User: The target is a macro domain-containing protein from Enterobacterales, possibly one domain of a longer chain.
Target sequence: MSSLISYHIGDASIPIHNSTIIIHIVNNCGKWGEGFVISLSKRFPITKDSYLSWFKSGFNMGDVQFLSVDDENRIFVANMLAQNGIKKSVKDSKKYICYDSLENCLSEVSDFALKERLVVQLPMIGSGLGGGDWDTILFIIIKKLSYNKIRCHIFKLS
The binder is an 86-residue minibinder.
Starting binder sequence: MAKVSRELRKLRERAEEFAEMLEEGEDLEELYIEFEELLARAMEKVMYYYKKNKGKDKELLRALIELFLALVELDAYLDYVLRRRR

In silico complex, binder last:
């Protein structure tokens, strides 16, 4: 049995398996300009385009936008609305991630991944620009994904 | 939080005991029933301490993570073994 949580060094926007959903946190401000999203939208431009359209049409904290980005290899992306605001400067240490919204997002990801028989792939979500505590975020990941036997591949840059 | 840490260590030790018994392959049906009860009680305690702590005690949070993942991995392994033996 493989571990339900695996750590990797690398770019989380590069799928390591077929039948994979790449998940990441988006803000409620319609901003797509820093961090993981740059690599993601360079590889799958529809992710940014769909997010911006979703922002214009309206959304609520805790909502998830699911996208198919490669039908042949069964690669999906989840834009998870769990960040309320954006980091305002380099010195800004305020927390922008909403843990309750993340829990709601991951419940929807769990349902989608079980239905579509997917593994999950993600960067270190919420702890960088979102200002969250990684241990808290990891607990939520275990609670919502690992508990349902969904394998998660977590990518760190170093 | 010393009482909580001791309680979590006992739960981890019990999970490890069940993992050893499972590898020996005896009485799998009865072992599965006992594990399901342990899992239910352990999950209840993990969720209770998580909600009460909300990340204030970093060592507690890390202990909860280790236990939670260990229990989930064991449950997945038991389910896999039982499906193959039916």
């Amino acid at each position: 049995m493989s571990s339900l949580i695996s750590y990797h060094i690398g770019d989380a926007s590069i799928p390591i398996h077929n039948s994979t959903i790449i998940i990441h946190i988006v803000n409620n401000c319609g901003k797509w300009g820093e961090g993981f999203v740059i690599s993601l939208s360079k590889r799958f431009p529809i992710t940014k385009d769909s997010y911006l359209s979703w922002f214009k049409s309206g959304f609520n904290m805790g909502d998830v936008q699911f996208l198919s980005v490669d039908d042949e290899n069964r690669i999906f992306v989840a834009n998870m609305l769990a960040q309320n605001g954006i980091k305002k400067s380099v010195k800004d240490s305020k927390k922008y991630i909403c843990y309750d919204s993340l829990e709601n997002c991951l419940s929807e990801v769990s349902d989608f991944a079980l239905k579509e028989r997917l593994v999950v792939q993600l960067p270190m979500i919420g702890s960088g620009l979102g200002g969250g505590d990684w241990d808290t975020i990891l607990f939520i990941i275990i609670k919502k994904l690992s508990y349902n036997k969904i394998r998660c591949h977590i990518f760190k840059l170093s | 939080m010393a009482k909580v840490s001791r309680e979590l260590r006992k739960l981890r030790e019990r999970a490890e005991e069940f993992a050893e018994m499972l590898e020996e392959g005896e009485d799998l049906e009865e072992l599965y029933i006992e594990f399901e009860e342990l899992l239910a009680r352990a999950m209840e305690k993990v969720m209770y301490y998580y909600k009460k702590n909300k990340g204030k005690d970093k060592e507690l949070l890390r202990a909860l993570i280790e236990l939670f993942l260990a229990l989930v991995e064991l449950d997945a392994y038991l389910d896999y073994v039982l499906r193959r033996r039916r």
Where do they meet?

Advisor: Everything here, structures and outcomes alike, is predicted from computer models of the complex; nothing has been measured. In the model, the binder lays its helices 2 and 3 against the target. The target offers a greasy patch around Phe139, Ile142 and Tyr147, acidic Asp133 and Asp135 at one side, basic Lys143 and Lys149, and an N-terminal stretch from Met1 to Ile5.

User: Take R62H/L64Y/F68W, all on binder helix 3. Arg62 forms a salt bridge with target Asp135, Leu64 grazes Phe139, and Phe68 packs against Phe139, Ile142 and Lys143. Is it correct to say that this variant outperforms the best design so far in predicted binding?

Advisor: Incorrect; it is predicted to bind far more weakly, so the starting design stands. His62 still hydrogen-bonds to Asp135 and Trp68 keeps its partners, but Tyr64 finds no steady contact, and neighbouring Met43, Met47 and Leu61 each lose one. The larger aromatics may disturb the packing, though the trial cannot say which substitution matters.

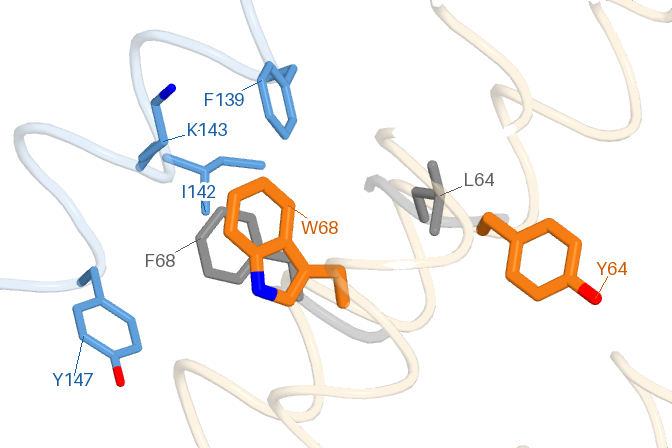
Close-up of L64Y/F68W, with the old side chains gray, the new ones orange, and target residues Phe139, Ile142, Lys143 and Tyr147 blue. In every panel, a dashed line is a polar contact in that particular model; the text goes by what most predictions agree on, which may be fewer bonds.

User: Next is V46I/R62K/E73R. Val46, on helix 2, packs on Phe139; Arg62 pairs with Asp135; Glu73, on helix 3, hydrogen-bonds to Ser3 and the backbone of Leu4. Does this weaken or strengthen predicted binding?

Advisor: Neither; it is predicted to hold steady, and the best design so far is unchanged. Ile46 still packs on Phe139 and Lys62 keeps the salt bridge, as expected when one greasy or positive side chain replaces another. Arg73 gives up the hydrogen bonds and only grazes Ser3, Leu4 and Ile5. New contacts from Phe68, Val72 and Asp79 may offset that.

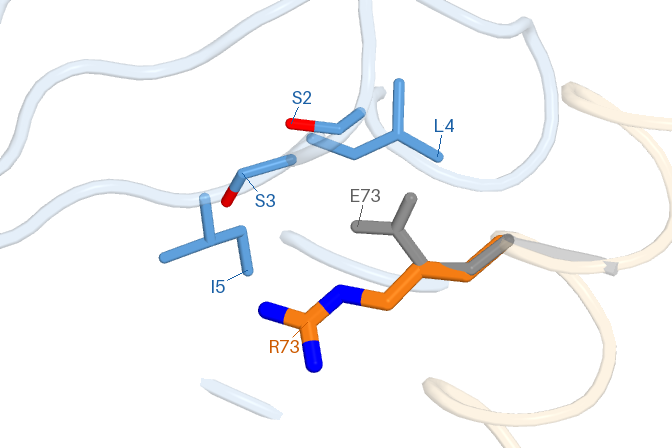
Close-up of E73R beside target residues Ser2, Ser3, Leu4 and Ile5.

User: Now L61N/F68L/E73S, all on helix 3. Leu61 packs on Asp135 and Phe139, Phe68 sits on the greasy patch, and Glu73 holds Ser3 and Leu4. Does the variant lose predicted affinity for the target?

Advisor: Yes, a large loss is predicted, and the substitutions are dropped. Asn61 has no steady contact, Leu68 no longer reaches Lys143, and Ser73 merely brushes Met1 and Leu4. Polar asparagine is probably a poor replacement for leucine beside Phe139, but the three changes cannot be separated.

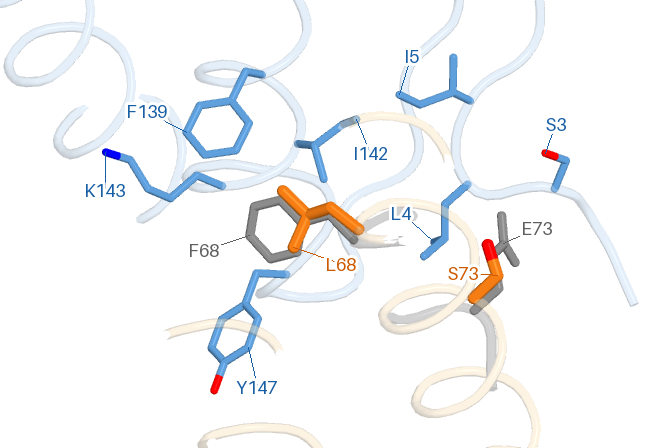
Close-up of F68L/E73S near target residues Ser3, Leu4, Phe139, Ile142 and Tyr147.

User: What about E73V alone? It replaces the Glu73 that hydrogen-bonds to Ser3 and to the backbone of Leu4. Is it correct to say that it outperforms the best design so far in predicted binding?

Advisor: Incorrect; it is predicted to be far weaker and is not kept. Val73 just touches Leu4. Elsewhere, Glu36 gains a salt bridge with Lys149, but Met47, Tyr50 and Phe68 each lose a contact. The likely reason is that valine's side chain cannot hydrogen-bond.

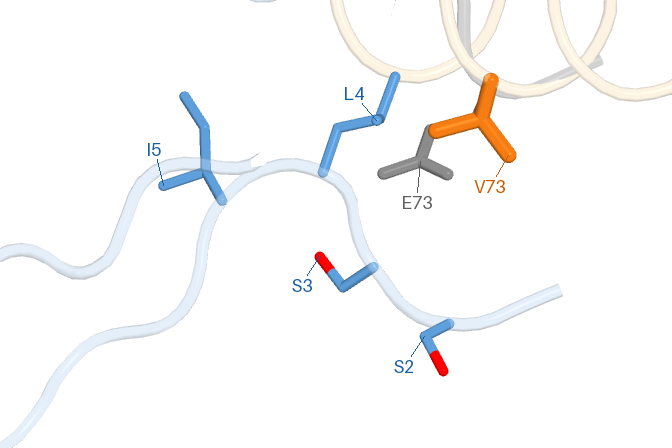
Close-up of E73V beside target residues Ser2, Ser3, Leu4 and Ile5.

User: And R62F, again a single substitution? Arg62 is the helix 3 residue paired with Asp135. Does it weaken or strengthen predicted binding?

Advisor: It weakens it, by a large predicted margin, so Arg62 stays. Phe62 makes no steady contact, and Leu61 loses its packing on Phe139. An uncharged ring cannot replace a positive charge facing an acid, which probably explains the drop.

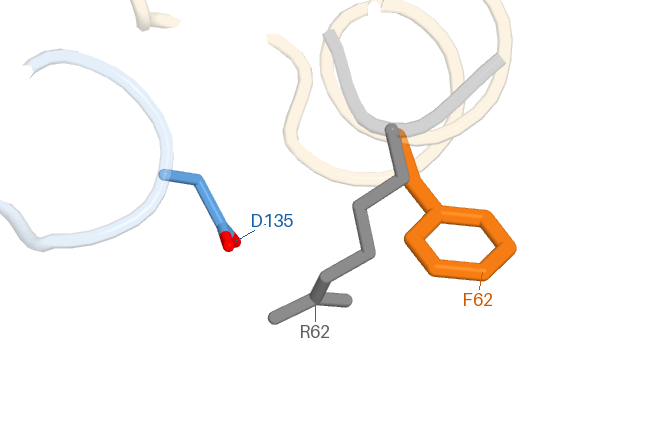
Close-up of R62F beside target residue Asp135.

User: Consider Y50F. Tyr50, on helix 2, packs on Phe139. Does removing its hydroxyl lose predicted affinity?

Advisor: No, predicted affinity is preserved, though with no gain the best design so far keeps Tyr50. Phe50 still packs on Phe139 and adds Thr136. The ring probably does most of the work here, with the hydroxyl contributing little.

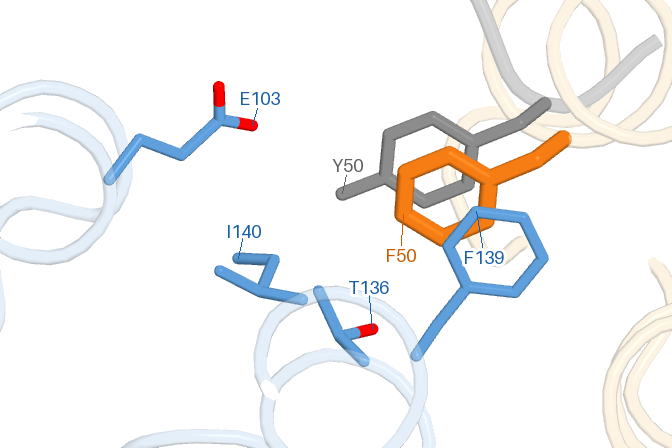
Close-up of Y50F with target residues Glu103, Thr136, Phe139 and Ile140.

User: Then F68M, alone. Phe68 packs on Phe139, Ile142 and Lys143. Is it correct to say that this variant outperforms the best design so far in predicted binding?

Advisor: Correct; it is predicted to bind better, and Met68 is carried forward. Met68 keeps Phe139 and Ile142 but drops Lys143, while Leu39, Val72 and Leu69 pick up Tyr147, Leu4 and Ile142 respectively. A flexible, greasy methionine may let its neighbours settle more closely.

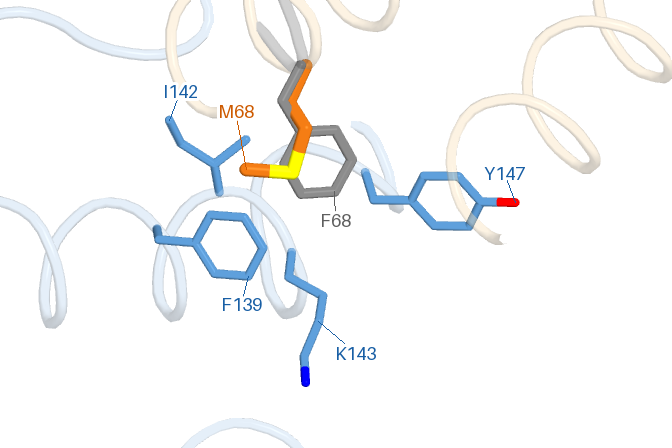
Close-up of F68M near target residues Phe139, Ile142, Lys143 and Tyr147.

User: On that Met68 design, try A40I/R62K/D79N. Ala40, on helix 2, has no steady target contact; Arg62 pairs with Asp135; Asp79, late in helix 3, packs on Lys149. Does this weaken or strengthen predicted binding?

Advisor: Neither; the prediction is level, and none of the three is adopted. Ile40 still touches nothing steadily, Lys62 keeps the salt bridge, and Asn79 lets go of Lys149. Val72 and Asp75 now pack on Lys149, which may cover for that loss.

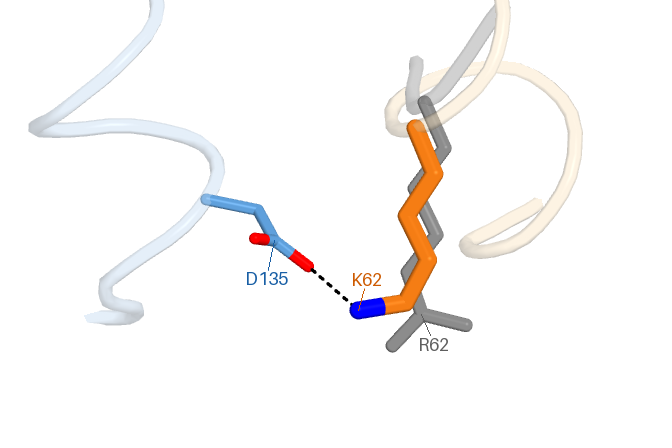
Close-up of R62K beside target residue Asp135.

User: Does D79S, alone, lose predicted affinity, given that Asp79 packs on Lys149?

Advisor: No, predicted affinity is preserved, and the best design so far keeps Asp79. Ser79 makes no steady contact, so the aspartate's touch on Lys149 seems to be worth little.

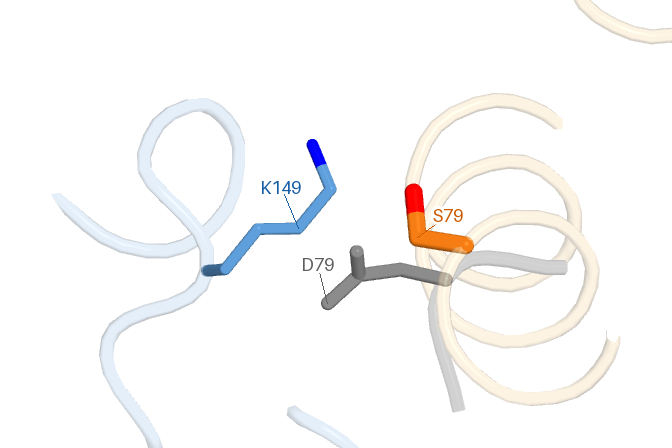
Close-up of D79S beside target residue Lys149.

User: Now E59K/I65L/V72A, all on helix 3. Glu59 has no steady contact, Ile65 packs on Asp135, Leu138 and Phe139, and Val72 packs on Leu4, Ser146 and Tyr147. Is it correct to say that this variant outperforms the best design so far in predicted binding?

Advisor: Incorrect; it is predicted to be far weaker, and all three are dropped. Lys59 still touches nothing steadily, Leu65 keeps all its partners, and Ala72 loses only Leu4. Met68 even gains a backbone hydrogen bond to Tyr147, while Met47, Leu61 and Leu69 each lose a contact. These contacts do not explain so large a drop.

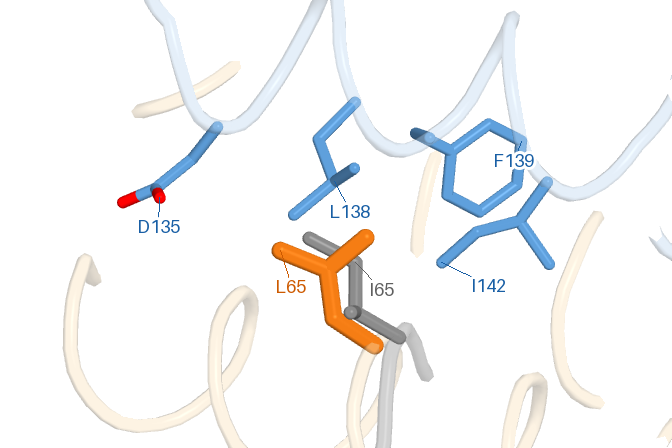
Close-up of I65L near target residues Asp135, Leu138, Phe139 and Ile142.

User: E73V again, this time with Met68 in place. Glu73 still hydrogen-bonds to Ser3 and the Leu4 backbone. Does it weaken or strengthen predicted binding?

Advisor: It weakens it, plainly, according to the prediction, so Glu73 remains. Val73 again only skims Leu4. The lost hydrogen bonds are once more the likely cause.

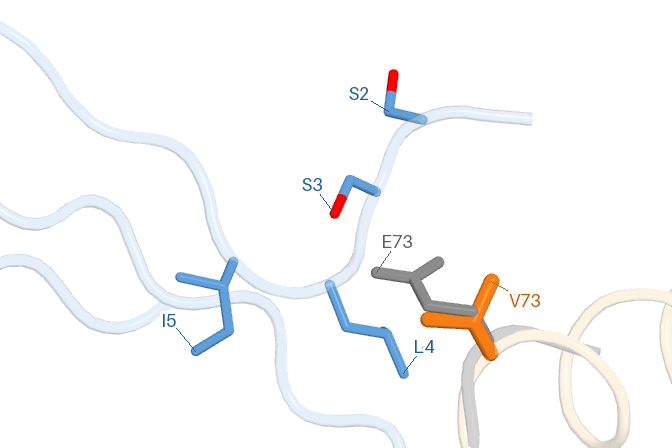
Close-up of E73V on the Met68 design, with target residues Ser2, Ser3, Leu4 and Ile5.

User: What of K58L/A76V/D79T? Lys58, early in helix 3, has salt bridges with Asp133 and Asp135; Ala76 packs on Leu4; Asp79 packs on Lys149. Does the variant lose predicted affinity?

Advisor: Yes, a plain loss is predicted, and the substitutions are not kept. Leu58 barely meets Asp133, Val76 adds Lys149 to its contacts, and Thr79 has none that is steady. Leucine carries no charge to pair with the two acids, so K58L is the leading suspect, though it is not isolated.

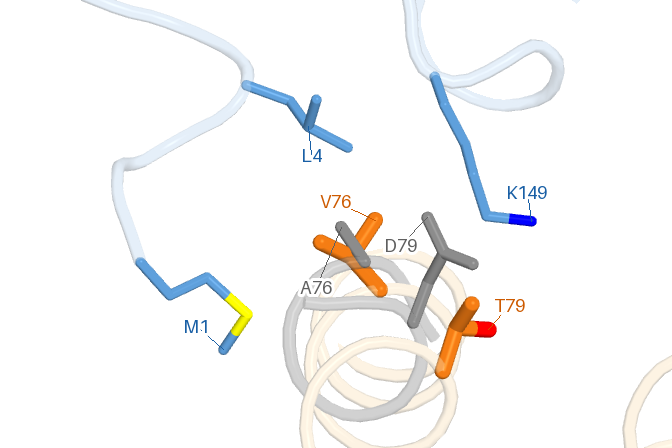
Close-up of A76V/D79T near target residues Met1, Leu4 and Lys149.

User: Next, E73N/L74V/D79S on helix 3. Glu73 holds Ser3 and Leu4, Leu74 has no steady contact, and Asp79 packs on Lys149. Is it correct to say that this variant outperforms the best design so far in predicted binding?

Advisor: Correct; it is predicted to bind better, and all three join Met68 in the best design so far. Asn73 retains the hydrogen bonds to Ser3 and the Leu4 backbone, Val74 now packs on Met1, and Ser79 only grazes Lys149. Asparagine is polar enough to keep those bonds without glutamate's charge, but the gain belongs to the set.

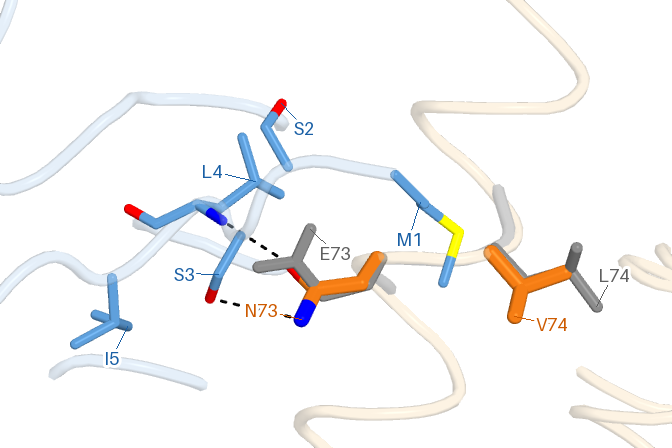
Close-up of E73N/L74V with target residues Met1, Ser2, Ser3, Leu4 and Ile5.

User: Try three phenylalanines: M43F/L61F/L69F. Met43, on helix 2, packs on Tyr147; on helix 3, Leu61 packs on Asp135 and Phe139, and Leu69 on Ile5 and Ile142. Does this weaken or strengthen predicted binding?

Advisor: It weakens it, by a plain predicted margin, and the originals stay. Each new ring actually touches more: Phe43 reaches Phe139, Ile142 and Lys143, Phe61 adds Thr136, and Phe69 adds Leu4. But Met47 loses Lys143, while Tyr50 and Met68 lose Phe139. Three bulky rings may crowd out established packing.

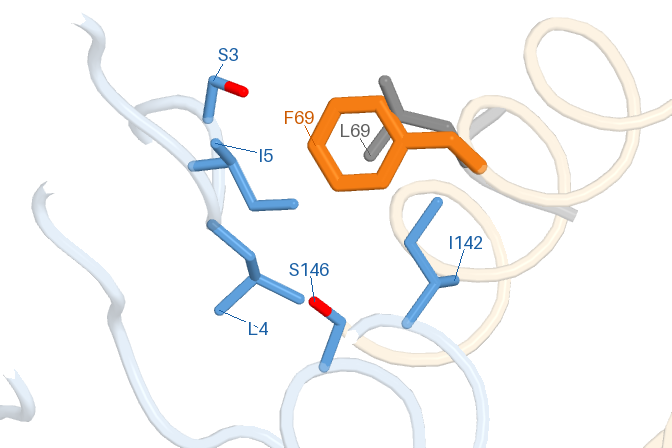
Close-up of L69F near target residues Ser3, Leu4, Ile5, Ile142 and Ser146.

User: Now L61N/L64M/M68Y. Leu61 packs on Asp135 and Phe139, Leu64 grazes Phe139, and Met68 packs on Phe139, Ile142 and Lys143. Does the variant lose predicted affinity?

Advisor: Yes, a large loss is predicted, and none is kept. Asn61 scarcely meets Asp135, Met64 has no steady contact, and Tyr68 holds only Ile142. Tyr50 also lets go of Phe139. Placing more polar side chains at 61 and 68 probably suits this greasy patch badly, but the shares are unknown.

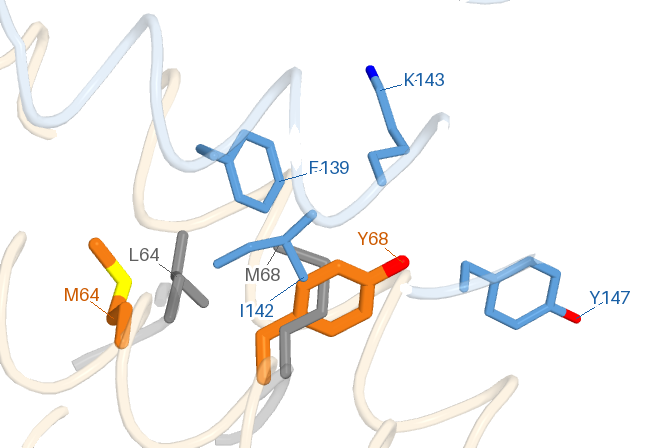
Close-up of L64M/M68Y near target residues Phe139, Ile142, Lys143 and Tyr147.

User: Consider L39F/L64I/V72A. Leu39, on helix 2, grazes Tyr147; Leu64 grazes Phe139; Val72 packs on Leu4, Ser146 and Tyr147. Is it correct to say that this variant outperforms the best design so far in predicted binding?

Advisor: Correct; better binding is predicted, and all three are carried forward. Phe39 now packs on Tyr147 and Ile64 on Phe139. Ala72 gives up Leu4, and Met68 gains packing and a backbone hydrogen bond at Tyr147. Firmer greasy contacts at 39 and 64 may outweigh the packing that Val46, Met47 and Leu61 lose, but no single substitution can be credited.

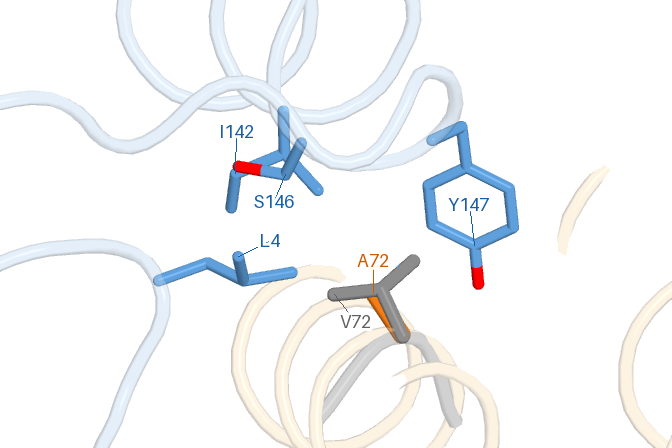
Close-up of V72A near target residues Leu4, Ile142, Ser146 and Tyr147.

User: On that design, M47A/M68I/L69W. Met47, on helix 2, packs on Phe139; Met68 covers Phe139, Ile142, Lys143 and Tyr147; Leu69 packs on Ile5. Does this weaken or strengthen predicted binding?

Advisor: It weakens it, with a large predicted drop, so the three are rejected. The model gives no dependable placement for this variant, so its new contacts cannot be read. Shrinking Met47 to alanine removes greasy surface, which may contribute.

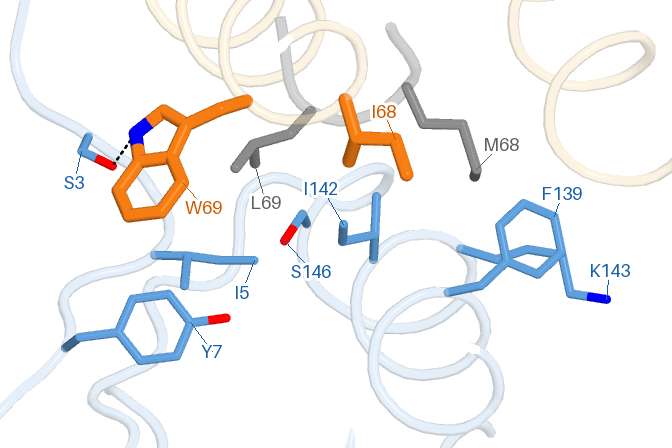
Close-up of M68I/L69W with target residues Ile5, Phe139, Ile142, Lys143 and Ser146.

User: And Y50F/K58T/L71K? Tyr50 packs on Phe139, Lys58 pairs with Asp133 and Asp135, and Leu71 just touches Tyr147. Does the variant lose predicted affinity?

Advisor: Yes, the predicted loss is large, and nothing is adopted. Here too the modelled placement is too uncertain to read contacts from. Threonine has no charge to offer the two acids, a plausible reason, but the trial does not isolate it.

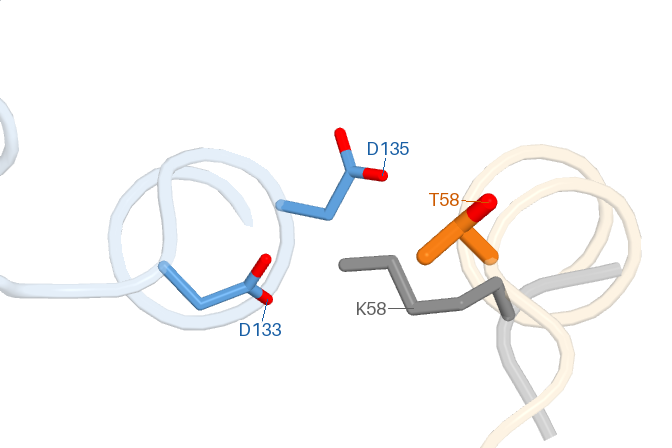
Close-up of K58T beside target residues Asp133 and Asp135.

User: Which design ends up best overall?

Advisor: The one carrying L39F/L64I/F68M/V72A/E73N/L74V/D79S, predicted to bind far better than the starting design.
Final binder sequence: MAKVSRELRKLRERAEEFAEMLEEGEDLEELYIEFEELFARAMEKVMYYYKKNKGKDKELLRAIIELMLALANVDAYLSYVLRRRR

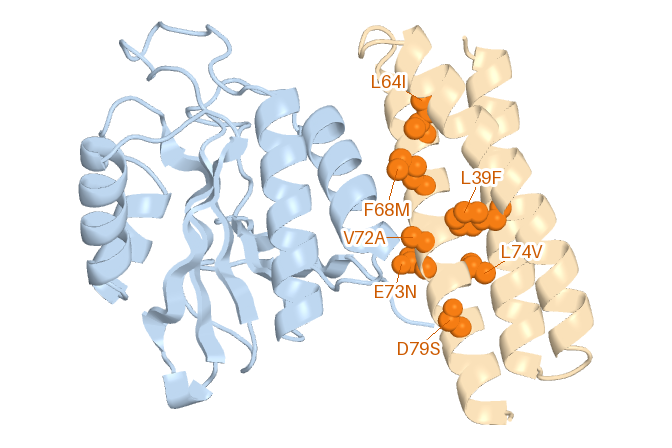
The whole final complex, with the target pale blue, the binder pale orange, and side chains that differ from the start shown as orange spheres.

User: So what does this target want from a binder?

Advisor: The predictions favor positive charge facing Asp133 and Asp135. At 62, arginine or lysine serves, while phenylalanine alone costs a great deal. Lysine at 58 looks valuable too, though its replacements were only tried in company.

Against Phe139, Ile142 and Tyr147, they favor fitted, greasy side chains. Methionine at 68 beats phenylalanine directly; tryptophan, leucine, tyrosine and isoleucine appear there only in losing sets. Leucine at 61 is best left alone, since asparagine and phenylalanine both sit in weaker variants. Position 50 wants an aromatic ring, with or without the hydroxyl. Phenylalanine at 39 and isoleucine at 64 arrived in a winning set, so their separate worth is unknown.

Near Ser3 and Leu4, position 73 favors a side chain that can hydrogen-bond. Glutamate and asparagine both do so, and valine fails twice on its own. This is not absolute, since arginine sat in a set that held level. Position 79 is forgiving, and alanine at 72 appears in both a losing and a winning set.

What to avoid, then, is losing charge opposite the acids, putting polar groups into the greasy patch, or adding bulk just to gain contacts: the triple phenylalanine variant touches more at each changed position and is still predicted to bind less well.